Fitting a nanobody to a CpXC domain-containing protein

How does a binder cover greasy side chains when charged ones lie right beside them? This site on a CpXC domain-containing protein from Acidobacteriota mixes aliphatic and aromatic residues, mostly on strands, with acidic and basic neighbours that are costly to bury unpaired. All structures and outcomes here are model predictions, and experiments might show something different.

Target sequence: MALDERDFFISRNDTRSDRLTCPRCKRVNEYQMRWVVRTRKDRIPPGADERDRALFAKLRDYMIRVDDSVTCKTCGKKFDIPSQHSLVFLQT

Starting nanobody: QVQLVESGGGLVQPGGRLRLSCAASGFTFPILLEQWYRQSPGTERELVAAIYIVFGLTDYGDSVKGRFTISRDNAKTTVYLEMNSLKPEDTATYYCSAVDQDGRYWGRGTQVTVSS

Here is the predicted structure of the unmutated complex.
Amino acid sequence: MALDERDFFISRNDTRSDRLTCPRCKRVNEYQMRWVVRTRKDRIPPGADERDRALFAKLRDYMIRVDDSVTCKTCGKKFDIPSQHSLVFLQT
Amino acid sequence: QVQLVESGGGLVQPGGRLRLSCAASGFTFPILLEQWYRQSPGTERELVAAIYIVFGLTDYGDSVKGRFTISRDNAKTTVYLEMNSLKPEDTATYYCSAVDQDGRYWGRGTQVTVSS
């Protein structure tokens, strides 16, 4: 492959409100979380070989939550966000 | 076919060091997230460290912050966990995990035992 995964996507910051349960006090609060949205380019960049083109045709848009912890708004406990929910694939 | 192979586990004394490796092969799509988890008998599996490949962002479990470091060699598609100041409480089976657009994949695990 002549191109890198970074060459196939446009990145955009997005702030979303996520509802999270505190593991200590069990209260659910809303937190403003930073996400990066990765959108596949409309056209493959110059320098693509045939393997790059085959891959590009199949890529999906996705987003990643970049914040990994919050401080509970109710009790003040700092807790981690489960990373298995921090990568979301999008439908165009 | 997708494979994740962990190595570098072993027996070490308290205060010691180990470096775990996870070699990835057979992925069609780019890996977006790689993680280390650990589990001891009778406990729930816990997240140890995570790395988001695109941005190099890292995350750590509270019990290992400041002692463990996750890193990645993109050229070799290998993820590392550098473990310093090891404690008996770090004794567990350590599992590598990787996520691409098709799903989440797991390695078979490598044993780390910290005992005097």

Numbering runs sequentially along each chain, without an antibody scheme. Every mutation is made in the binder's parent sequence, meaning the best design so far, and judged against it.

In CDR2, Tyr52 rests against the target's Ile64 and Ser86. Is Tyr52→Ala a gain or a loss for predicted binding? Seemingly a wash, so the parent sequence stays. Alanine still reaches Ile64, and new contacts, including a hydrogen bond from binder Tyr37 to target Ser83, may offset the missing ring.

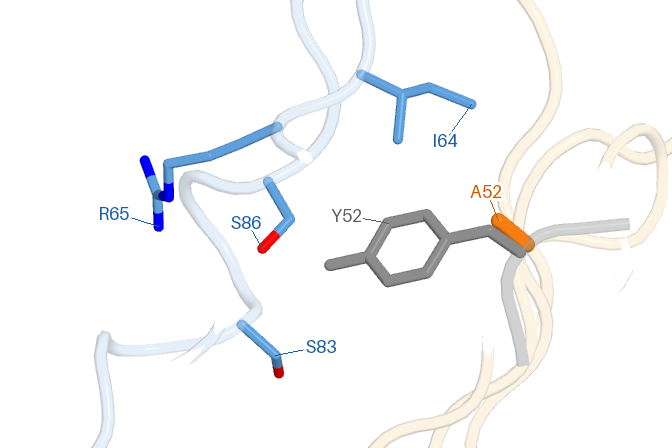
Tyr52→Ala near target Ile64 and Ser86, with the old side chain gray, the new one orange and target residues blue. The close-ups each come from a single predicted structure, whose polar contacts are dashed; the discussion ignores those that don't recur across predictions.

Phe29 in CDR1 lies against Leu55 and Lys58 on a target helix. Does Phe29→Ile favour or disfavour binding? It is predicted to do neither, and is not kept. Isoleucine meets both partners, suggesting that an aliphatic group can stand in for the ring.

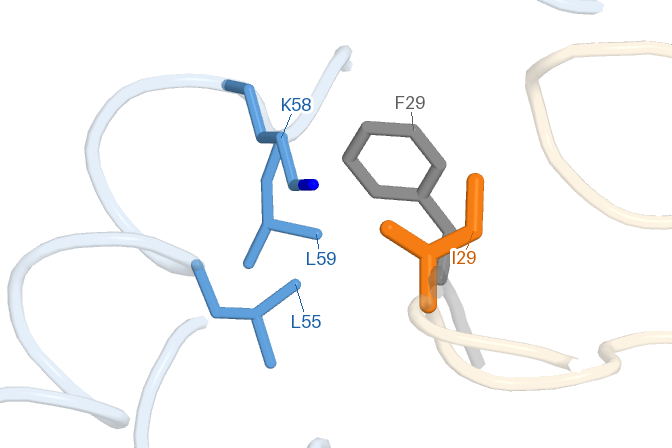
Phe29→Ile beside target Leu55, Lys58 and Leu59.

What is the expected effect of Tyr52→Gly, which removes the side chain touching target Ile64 and Ser86? It is expected to diminish binding greatly, and is dropped. No reliable bound arrangement emerges. Since alanine is tolerated, glycine may lose a last useful carbon contact or make the backbone too flexible.

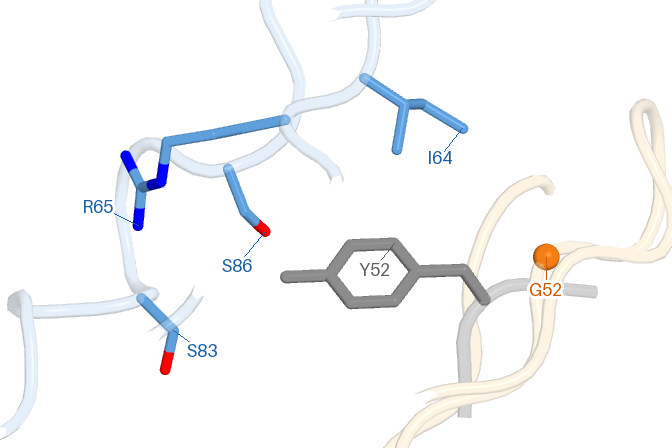
Tyr52→Gly with target Ile64, Ser83 and Ser86.

Gln35 in CDR1 hydrogen-bonds to target Ser83. Is Gln35→Leu an improvement or a regression? A large predicted regression, so glutamine stays. The binder cannot be placed with confidence. Leucine's side chain cannot hydrogen-bond, which probably suits this polar spot poorly.

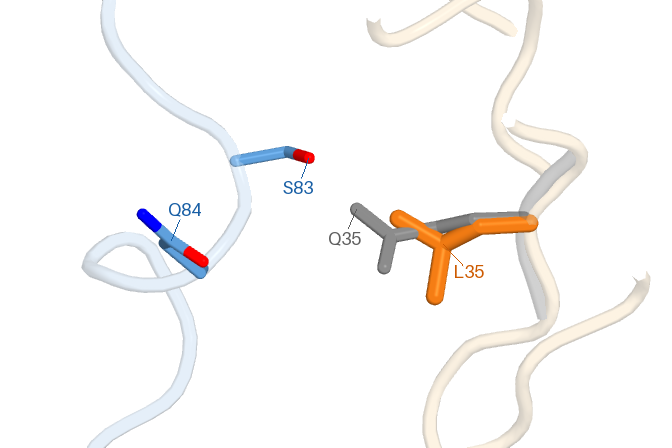
Gln35→Leu, laid onto the earlier design's pose, near target Ser83 and Gln84.

Phe55 in CDR2 covers target Val36 and Ile64. Weaker or stronger: the binder with Phe55→Trp? Neither, as modelled, and phenylalanine remains. Tryptophan keeps Val36 and trades Ile64 for target Arg38, so this patch appears to accept either aromatic ring.

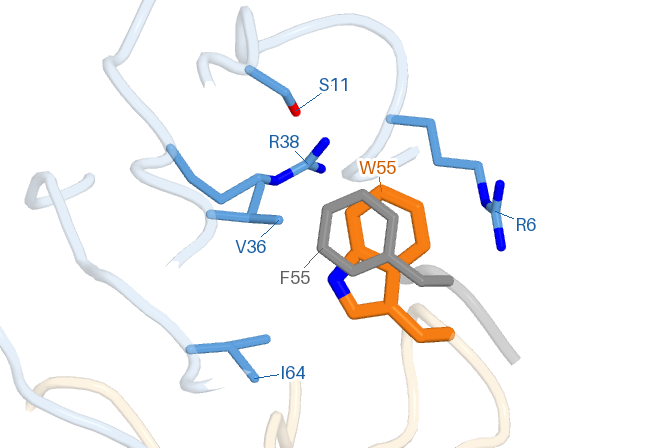
Phe55→Trp among target Val36, Arg38 and Ile64.

Leu32 in CDR1 nestles among target Tyr62, Leu87 and Phe89. Would Leu32→Phe be a gain or a loss? A heavy predicted loss, and it is discarded. The model finds no convincing way to seat this design, perhaps because the rigid ring is too bulky for that cluster.

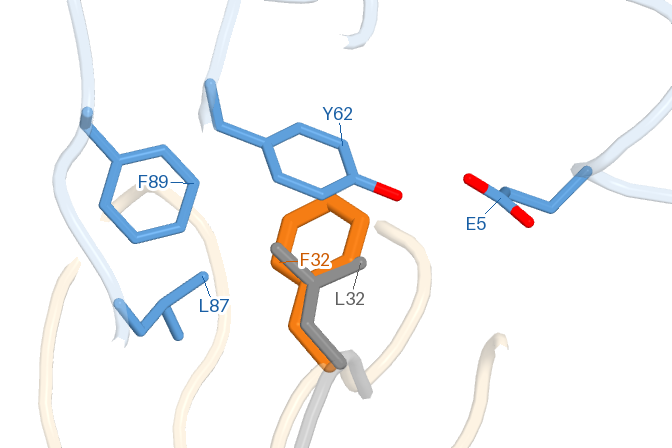
Leu32→Phe facing target Tyr62, Leu87 and Phe89.

Val54 in CDR2 touches target Arg38. Does Val54→Trp favour or disfavour binding? It strongly favours predicted binding and enters the parent sequence. Tryptophan spreads across target Asp4, Glu5 and Arg6, while binder Phe55 adds contacts with target Arg38 and Tyr62. The broad indole probably covers backbone and side-chain carbons that valine cannot reach.

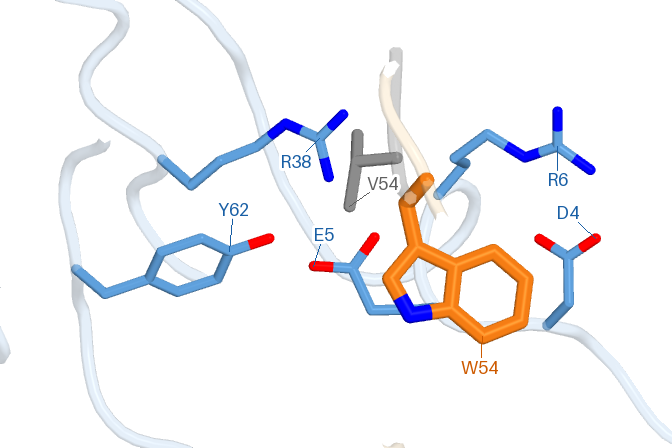
Val54→Trp with target Asp4, Glu5, Arg6 and Arg38.

Asp59 in CDR2 sits near another negative charge, target Asp68. What should we expect of Asp59→Arg? It is expected to enhance binding, and is carried forward with Trp54. Arginine forms a salt bridge with Asp68 and hydrogen-bonds to the backbone of target Arg65 and Val66. These bonds and the relief of repulsion apparently outweigh losses elsewhere, including a salt bridge between binder Lys65 and target Asp80.

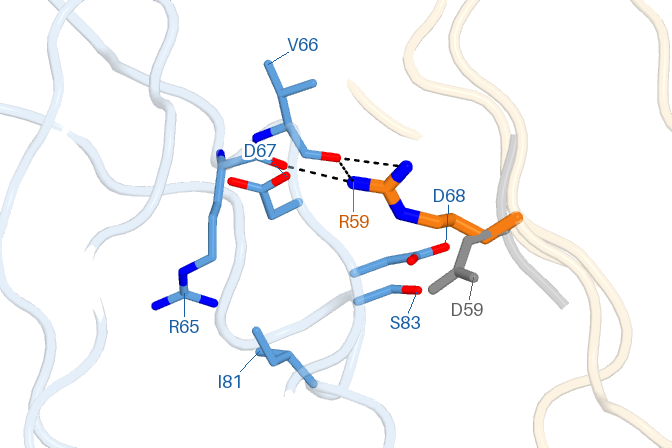
Asp59→Arg beside target Arg65, Val66 and Asp68.

Thr28 in CDR1 only grazes target Leu55. Is Thr28→Ile an improvement or a regression over the parent sequence? It is computed to perform on par, and is left out. Isoleucine stays just as peripheral. Binder Arg59 exchanges its salt bridge for hydrogen bonds to target Ser86 and the Asp67 backbone, with no evident net cost.

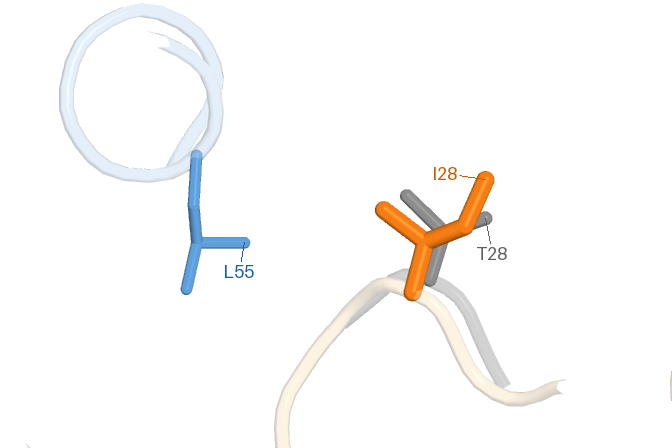
Thr28→Ile near target Leu55.

Leu33 in CDR1 now leans on target Leu87. Is binding weaker or stronger with Leu33→Ile? Weaker, by prediction, so leucine stays. The Leu87 contact survives, but binder Tyr52 loses a hydrogen bond to the backbone of target Ser83. Branching nearer the backbone may shift neighbouring residues, though other contacts are gained and the cause is unclear.

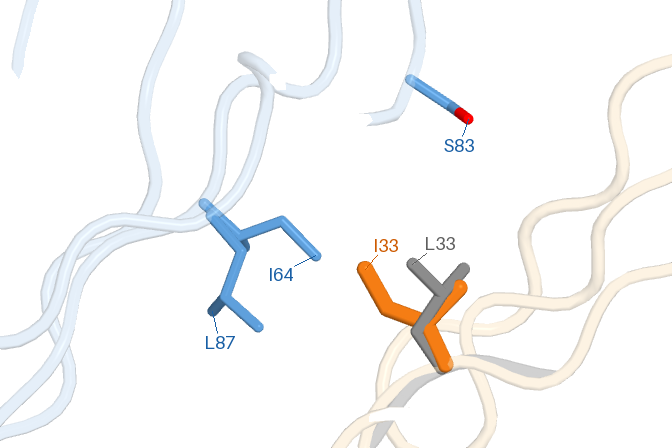
Leu33→Ile with target Ile64, Ser83 and Leu87.

Is Phe29→Leu, replacing the ring against target Leu55 and Lys58, a gain or a loss? Seemingly neither in the model, and the parent sequence stands. Leucine keeps only Lys58. In possible compensation, binder Pro30 reaches target Leu59 and binder Lys65 pairs again with target Asp80.

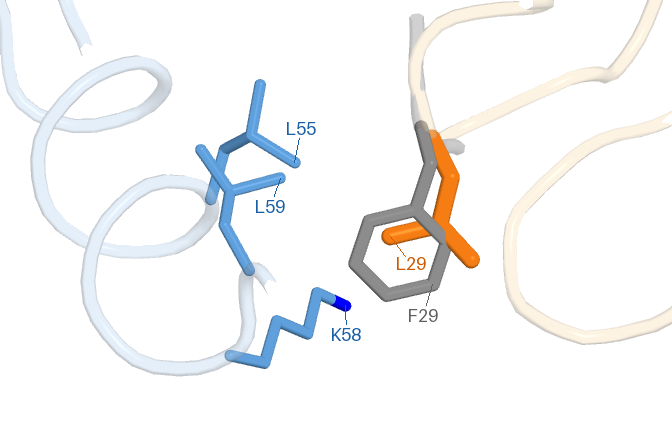
Phe29→Leu beside target Leu55, Lys58 and Leu59.

Leu57 in CDR2 brushes target Ile64, Arg65 and Val66. Does Leu57→Ile help or hinder binding? It is predicted to do neither, and is not adopted. Isoleucine settles against Val66, but this contact seems to add little.

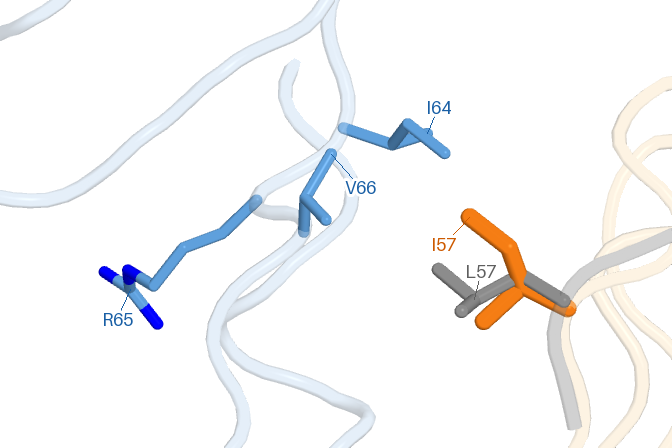
Leu57→Ile alongside target Ile64, Arg65 and Val66.

What is the expected effect of Phe29→Arg, again at the contact with target Leu55 and Lys58? Binding is expected to fall sharply, so phenylalanine remains. Arginine touches Lys58 but loses Leu55, and binder Arg59 loses its salt bridge. Leucine also gives up Leu55 without harm, so the likelier problem is a positive charge beside the target's lysine.

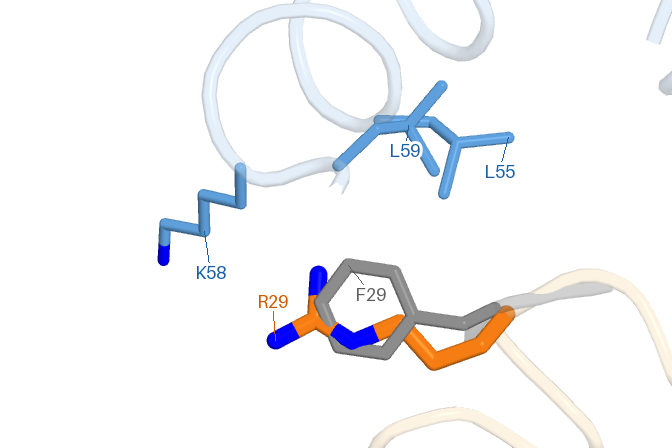
Phe29→Arg near target Leu55, Lys58 and Leu59.

Asp100 in CDR3 makes only glancing contact with target Phe89. Is Asp100→Glu an improvement or a regression? Predicted binding is level, and aspartate stays. Glutamate hardly reaches Phe89 either, so the same charge on a longer arm probably changes little.

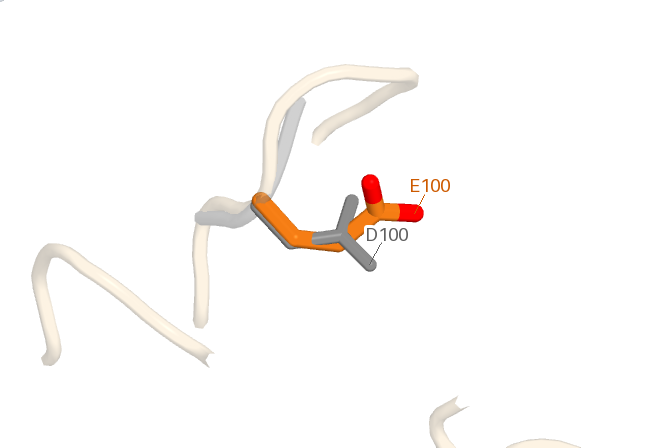
Asp100→Glu, with no target residue close enough to draw.

Phe55 now spans target Val36, Arg38, Tyr62 and Ile64. Weaker or stronger: the design with Phe55→Pro? Weaker in the model, and it is set aside. Proline makes no lasting target contact, and binder Trp54 shifts from target Asp4 and Glu5 toward Ser11, Val36 and Arg38. Losing the ring likely uncovers the patch, and proline may also reshape the loop.

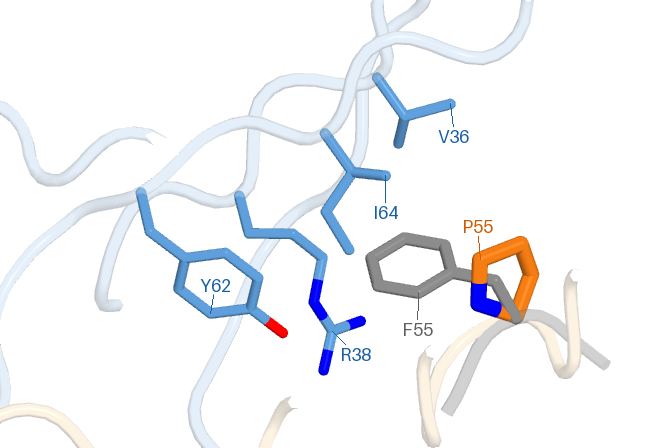
Phe55→Pro with target Val36, Arg38, Tyr62 and Ile64.

Would Leu32→Ile, at the contact with target Tyr62, Leu87 and Phe89, be a gain or a loss? A predicted gain, and it joins the parent sequence. Isoleucine keeps the same partners and binder Pro30 reaches target Leu59, although binder Trp54 loses a backbone hydrogen bond and Arg59 its salt bridge. A better fit of shape is plausible, but the contacts alone do not explain the gain.

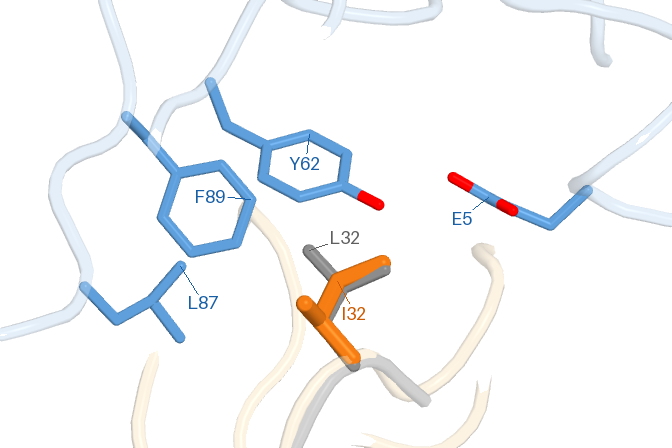
Leu32→Ile among target Tyr62, Leu87 and Phe89.

With Ile32 now against target Tyr62, Leu87 and Phe89, does Ile32→Phe favour or disfavour binding? It strongly disfavours modelled binding, so isoleucine stays. The ring loses Leu87, and binder Trp54 loses target Asp4. As with the earlier phenylalanine here, the cluster seems to need a smaller, aliphatic shape.

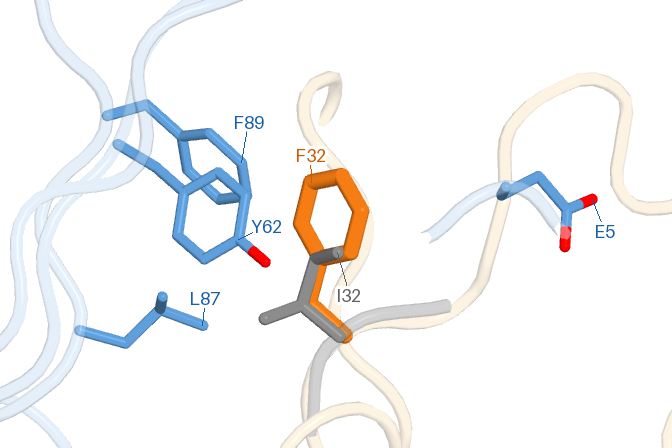
Ile32→Phe facing target Tyr62, Leu87 and Phe89.

Pro30 in CDR1 contacts target Glu5, Leu55 and Leu59. What effect should Pro30→Val have? It is expected to diminish binding greatly, and is rejected. Valine keeps only Glu5, and binder Trp54 loses target Asp4. Proline's ring probably both fits against the leucines and holds the loop in shape.

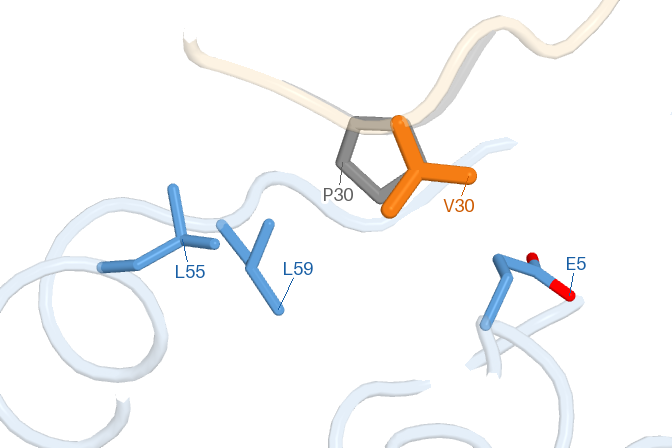
Pro30→Val beside target Glu5, Leu55 and Leu59.

Which design comes out best overall? The one carrying Leu32→Ile + Val54→Trp + Asp59→Arg. It is predicted to bind far better than the starting nanobody, with a confidently modelled interface.

Final sequence: QVQLVESGGGLVQPGGRLRLSCAASGFTFPIILEQWYRQSPGTERELVAAIYIWFGLTRYGDSVKGRFTISRDNAKTTVYLEMNSLKPEDTATYYCSAVDQDGRYWGRGTQVTVSS

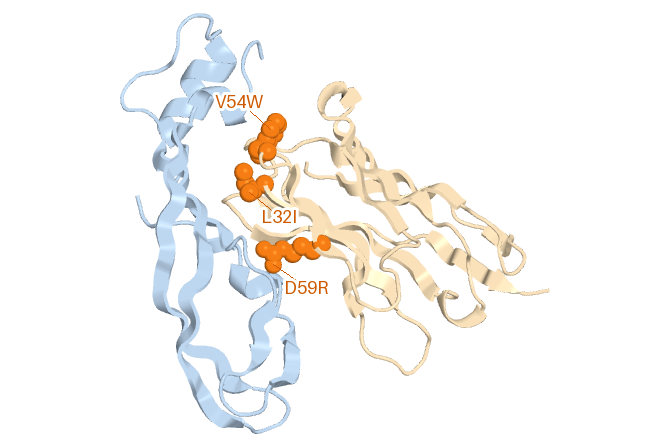
The whole final complex, target pale blue and binder pale orange, with the side chains from Leu32→Ile + Val54→Trp + Asp59→Arg as orange spheres.

What does this target want from a binder? The predictions favour closely fitted hydrophobic side chains: isoleucine at binder position 32 against target Tyr62, Leu87 and Phe89, tryptophan at 54 across target Asp4, Glu5 and Arg6, and an aromatic ring at 55 over target Val36 and Arg38. Around these, they favour proline at 30, leucine at 33 and a nonpolar residue at 29.

Among polar residues, they prefer arginine to aspartate at 59, probably for backbone hydrogen bonds and relief of repulsion, since the final design lacks its salt bridge. Binder Gln101 hydrogen-bonds to the backbone of target Lys58 and Arg60, and binder Val99 touches target Leu87, though neither is varied here. The mutations tried at 28, 57 and 100 make little difference. The predictions argue against phenylalanine at 32, arginine at 29, valine at 30, isoleucine at 33, leucine at 35, glycine at 52 and proline at 55.